Client: The target is a bacterial BrnT family toxin: MVYKGRQITFEEACSTFFDDYAVTIEDIGHYDEQRLLTTGMSKDFRLLTVVWVESNDTFRLITAFEPTKDQQRRYEYAKRNS

The starting minibinder is: MKITRLERLRELLNEEERAFIISVLSKAAKALENGEFDEAEALLARLRTAFKNSDAAKEIEYFINSLEDLVKKKIKKKKKQ

Structure prediction before any mutation:
Amino acid sequence: MVYKGRQITFEEACSTFFDDYAVTIEDIGHYDEQRLLTTGMSKDFRLLTVVWVESNDTFRLITAFEPTKDQQRRYEYAKRNS
Amino acid sequence: MKITRLERLRELLNEEERAFIISVLSKAAKALENGEFDEAEALLARLRTAFKNSDAAKEIEYFINSLEDLVKKKIKKKKKQ
């Protein structure tokens, strides 16, 4: 397993939102807010998963990390079937 | 799940516009690392102006407002160190 736990900047995390193949799903279990997980290719050419919250006026980044195996598979499957 | 506002923003932008936004964000991030908070805010304002007459103007405003909140939080953290 290769370590990919480098520090992730907010701008790299934001860049994933502009990947045409990005996949966004709900992160269930946060009753007071709807958290979202977006998996996409960053400007630095690595896959990231970004946890964020959408509201009417703004969004808020919670965290970002290297995708789990399931998240990576979901991205690759969606990209193949686009 | 319904399309998010960030997905709507992405759909309204071409590749050149996306690259421009990412370039400005990278410059703003560098300014924040250097403690140049006025420069970071000015860069975000440039995005707002650049898309003022675009079909994406509302979605850009949503995006920029969110980033300005983040910048303000970073300023607050620096002042408390």

Consultant: Every structure and binding effect discussed here is computed, not measured.

Client: What does the binder mutation E7P do? E7 only grazes the target's T24.

Consultant: This variant is expected to be a much weaker binder, with no reliable docked position. Proline probably distorts helix 1, which carries several contact residues.

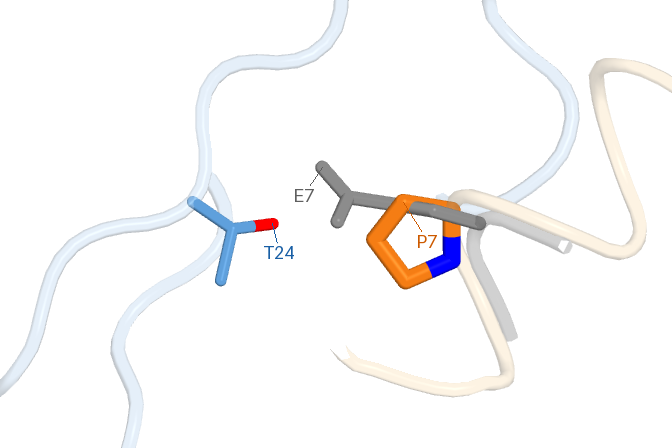
E7P beside the target's T24, with the old side chain gray, the new one orange and target residues blue. The close-ups each come from a single predicted structure, whose polar contacts are dashed; the text follows the consensus of the predictions, so the two can differ.

Client: What about I22L, L25I, Y62F and D69E? On the target, I22 touches S15, F18 and K43, L25 brushes E11 and C14, and D69 grazes T58. Y62 lies along N56 to F59, hydrogen-bonding to the S55 and T58 backbones.

Consultant: Expect a weaker binder. I25 settles against the target's F10 and E11, but L22 loses K43, E69 finds no steady partner, and F62 gives up the hydrogen bonds. The missing tyrosine hydroxyl may matter, though it isn't tested alone.

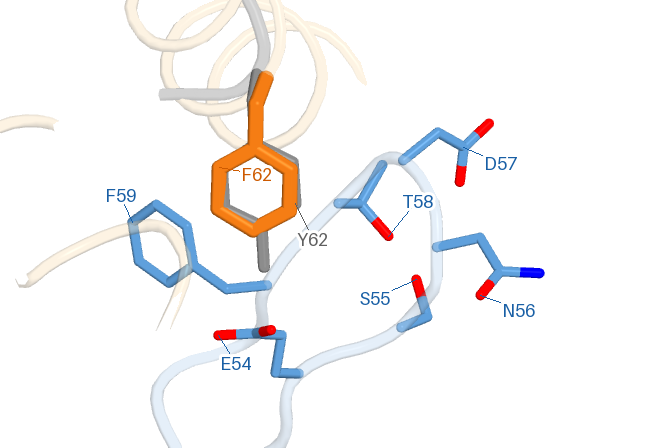
Y62F with target residues E54 to F59.

Client: And S66A? S66 rests on the target's T58 and F59 and hydrogen-bonds to the F59 backbone.

Consultant: A weaker binder is predicted. Alanine still touches F59 but loses T58 and the hydrogen bond, suggesting that serine's hydroxyl helps hold the edge of this strand.

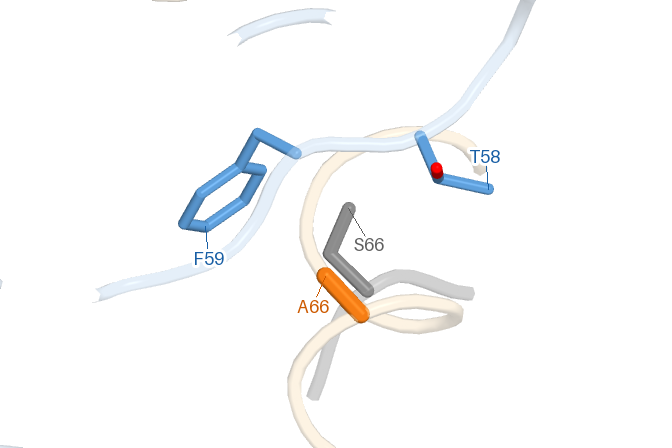
S66A with the target's T58 and F59.

Client: L6 nestles among the target's F17, W52 and F59. How does L6F fare?

Consultant: It is expected to be a far weaker binder. The ring meets the same aromatic residues, but nearby contacts rearrange, and the binder's R5 loses its hydrogen bond to the target's N56. Phenylalanine may be too bulky for this pocket.

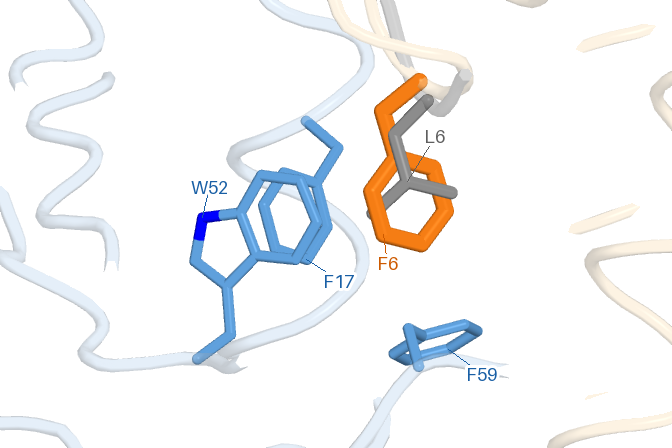
L6F with the target's F17, W52 and F59.

Client: Suppose we combine R5P, L25I, F63L and S66T. R5 hydrogen-bonds to the target's E54 and N56, and F63 touches C14, F18 and F59. L25 and S66 sit as before.

Consultant: The prediction is a much weaker binder, in a shifted position. I25 contacts the target's F10 and E11, L63 keeps only F59, and T66 retains the backbone hydrogen bond. P5 loses its hydrogen bonds, and since proline has no backbone NH to donate, it is a plausible but unproven cause.

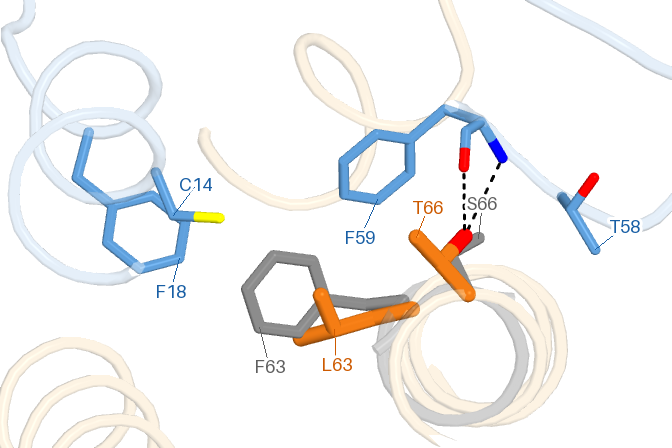
S66T and F63L with the target's C14, F18, T58 and F59.

Client: What happens with L67Q, where the leucine leans on the target's F10?

Consultant: That gives a far weaker predicted binder, with no dependable placement. A polar amide is probably a poor cover for the hydrophobic ring.

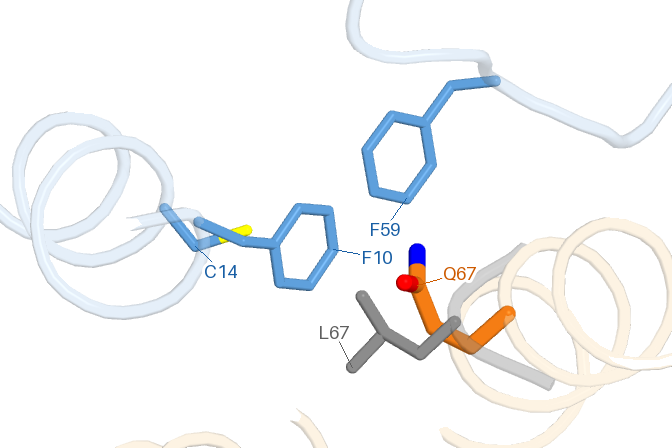
L67Q with the target's F10, C14 and F59.

Client: A29 sits against the target's F10 and E11. What does A29M do?

Consultant: This variant is expected to be a stronger binder and becomes the running best. Methionine keeps both partners, and the binder's L25 now lies firmly against the target's F10, E11 and C14, although L32 loses F10 and F63 loses F18. The longer, flexible side chain likely fills space that alanine leaves open.

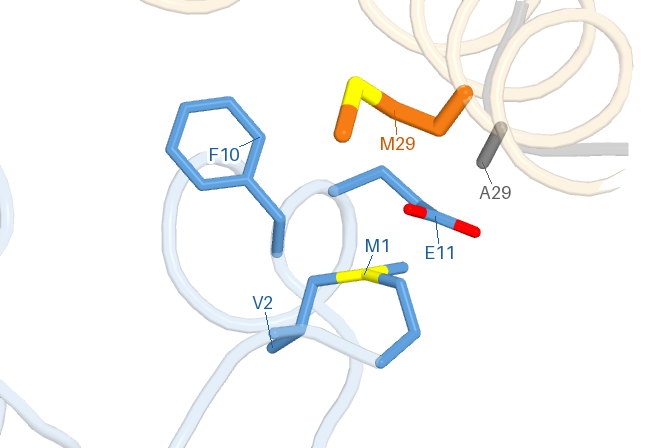
A29M with the target's M1, V2, F10 and E11.

Client: On that background, consider R10L, L13Y, Y62A and S66R. R10 touches the target's F18 and D20 and hydrogen-bonds to the D19 backbone. L13 touches F18, while Y62 and S66 hydrogen-bond to the T58 and F59 backbones, respectively.

Consultant: A much weaker binder is expected, and no trustworthy complex emerges. Changing hydrogen-bonding side chains in separate patches probably removes too much support, but the blame can't be divided.

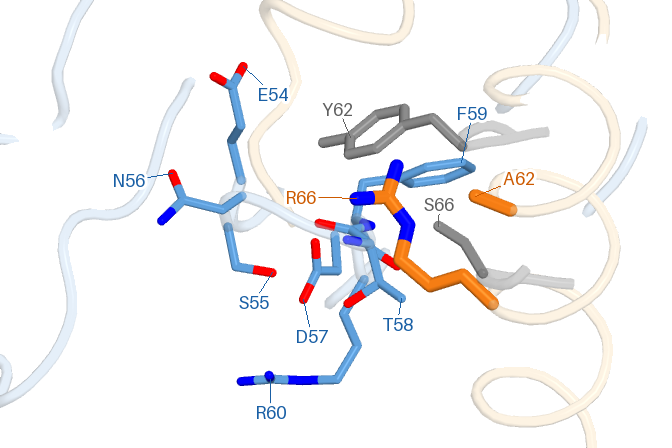
Y62A and S66R laid onto the running best's pose, with target residues E54 to R60.

Client: How about R10L, R18A, M29T and D69L? R10 and R18 both touch the target's F18, and R18 forms a salt bridge with D20. M29 covers F10 and E11, and D69 skims T58.

Consultant: This should be a far weaker binder, predicted without a convincing docked position. Removing the arginines takes positive charge away from the target's acidic D19–D20 loop, and threonine probably covers F10 less well. Either could contribute.

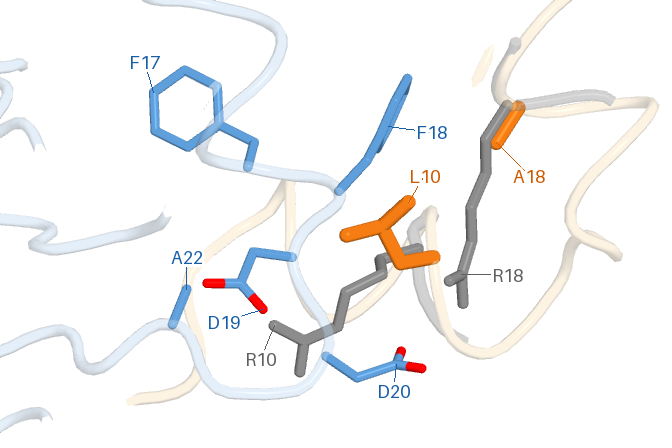
R10L and R18A laid onto the running best's pose, with the target's F17, F18, D19, D20 and A22.

Client: What does E7Q do, given E7's light touch on the target's T24?

Consultant: It is expected to bind about as well as the running best, which stands. Glutamine makes no steady contact, so the charge here seems dispensable.

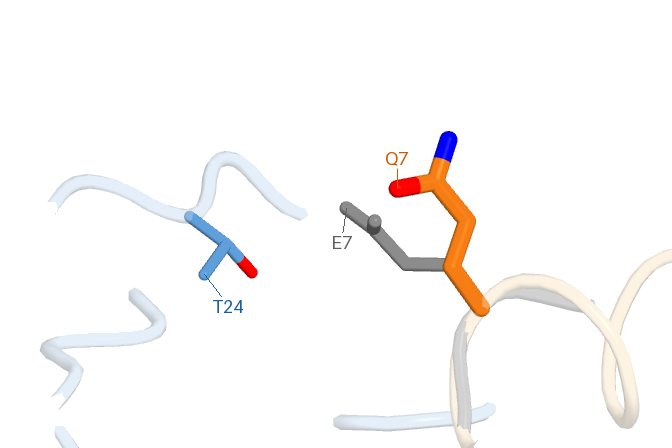
E7Q beside the target's T24.

Client: And E7S, at that same spot near the target's T24?

Consultant: Predicted binding is essentially unchanged, so E7 stays. Serine has no steady partner, and the binder's N-terminus rearranges, with K2 forming a backbone hydrogen bond to the target's T24. Tolerance of glutamine and serine suggests that proline's problem here is backbone geometry.

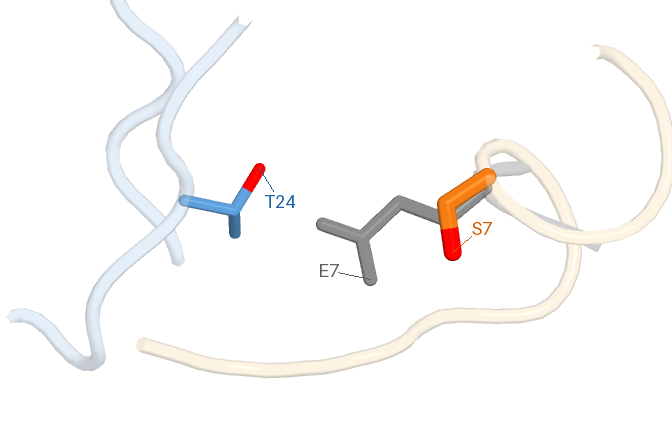
E7S beside the target's T24.

Client: What of M29Y, D69F, L70I and K73Q? M29 and L70 both contact the target's F10, M29 also meets E11, and D69 and K73 just brush T58 and R60, respectively.

Consultant: Together they make a much weaker predicted binder. I70 keeps the target's F10, but Y29 trades it for T9, and the binder's L25 loses F10 and E11. F69 and Q73 hold nothing steadily. A rigid ring may fit position 29 poorly, though it isn't isolated here.

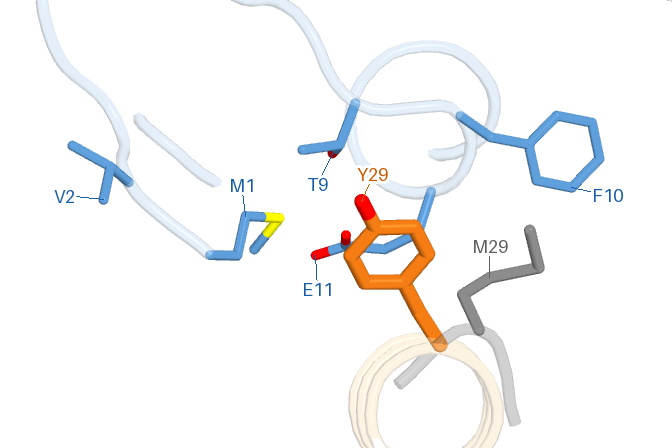
M29Y with the target's M1, V2, T9, F10 and E11.

Client: Take R10W, R18E, I21A and D69L. R10, R18 and I21 surround the target's F18, the arginines also reach D20, and D69 grazes T58.

Consultant: The expectation is a far weaker binder, with no credible placement. Glutamate would bring negative charge toward the target's D20, and alanine would cover less of F18, so several causes are possible.

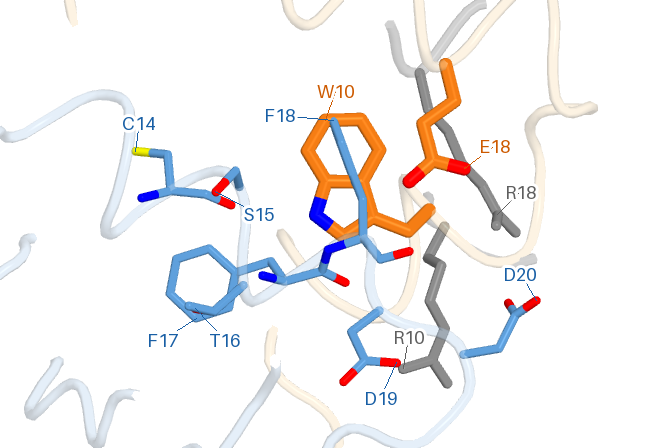
R10W and R18E laid onto the running best's pose, with target residues C14 to D20.

Client: E33 has no steady contact with the target. What does E33R bring?

Consultant: It is expected to be neither a stronger nor a weaker binder, and isn't kept. Arginine forms a salt bridge with the target's E11, while the binder's L25 loses F10. These may offset each other, or the bridge may be too exposed to add much.

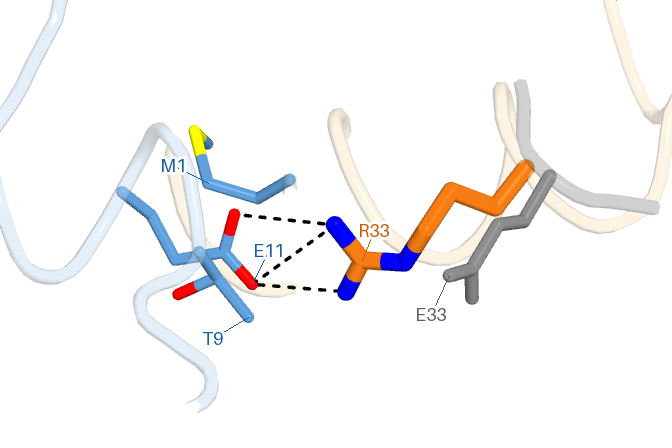
E33R with the target's M1, T9 and E11.

Client: And E15K, K30D, E33R and K74A together? None of the old residues steadily touches the target.

Consultant: This combination is expected to be a stronger binder and takes over as the running best. K15 forms a salt bridge with the target's D20 and R33 with E11, although D30 puts a like charge near E11. A74 has no steady partner. Better overall charge matching may explain the gain, but E33R alone is neutral and the others aren't separated.

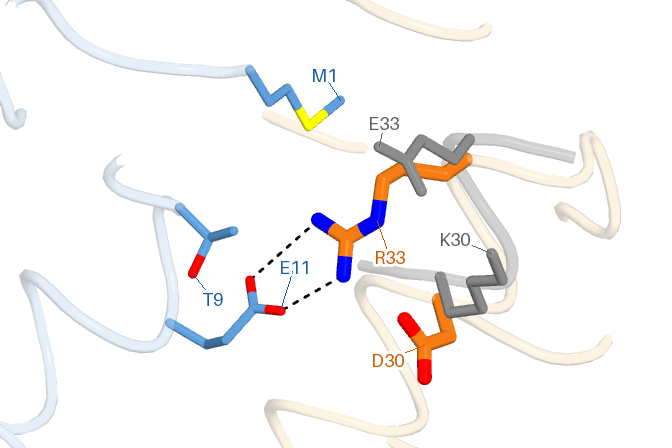
E33R and K30D with the target's M1, T9 and E11.

Client: From there, what do R5G, L6A, R18V and L25R do? On the target, R5 hydrogen-bonds to E54 and N56, L6 fills the aromatic pocket, R18 holds F18 and D20, and L25 covers F10, E11 and C14.

Consultant: A much weaker binder is predicted, with no reliable pose. The mutations shorten side chains at several anchors and put a charge on a largely hydrophobic patch, any of which could hurt.

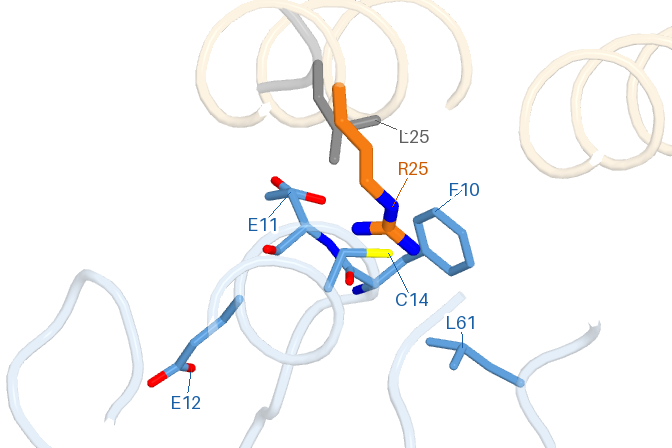
L25R laid onto the running best's pose, with the target's F10, E11, E12, C14 and L61.

Client: What about F63L alone? F63 now touches just the target's F59.

Consultant: Expected binding stays about level, and the running best is retained. Leucine keeps that contact, so a ring seems unnecessary here. The binder's K15 loses its salt bridge to the target's D20, which cautions against crediting that bridge alone for the earlier gain.

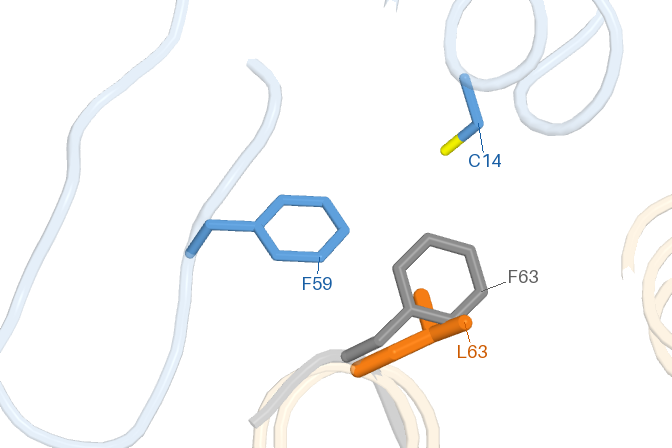
F63L with the target's C14 and F59.

Client: Which design comes out best overall?

Consultant: The one carrying E15K, A29M, K30D, E33R and K74A, expected to be a stronger binder than the start: MKITRLERLRELLNKEERAFIISVLSKAMDALRNGEFDEAEALLARLRTAFKNSDAAKEIEYFINSLEDLVKKAIKKKKKQ

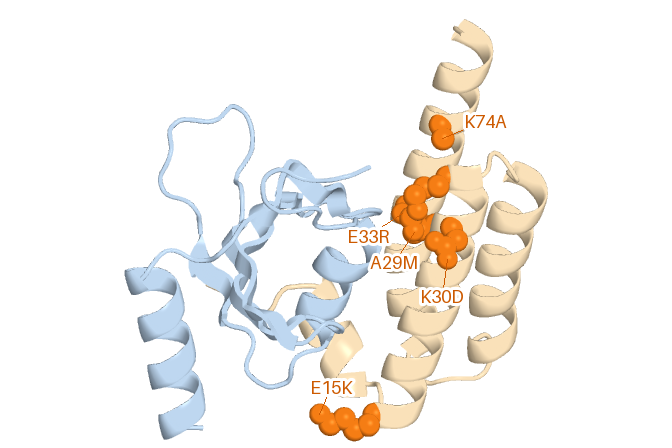
The final complex, with the target pale blue, the binder pale orange and the changed side chains as orange spheres.

Client: So what does this target want from a binder?

Consultant: The predictions favor well-fitted hydrophobic side chains over its aromatic residues: leucine at binder position 6 for the F17, W52 and F59 pocket, and methionine at 29 and leucine at 67 for F10, supported by L25 and L70. Position 63 accepts phenylalanine or leucine. The binder's L9, L13, I21 and I22 cover the target's F18, though none is tested alone.

They also favor hydrogen bonds to the target's backbone from E54 to F59, made by the binder's S66 and, on less direct evidence, R5 and Y62. Positive residues at binder positions 10, 15, 18 and 33 appear to suit the target's acidic D19, D20 and E11, though an added salt bridge guarantees nothing.

Avoid proline in helix 1, extra bulk at position 6, losing the hydroxyl at 66, and polar side chains in place of L67.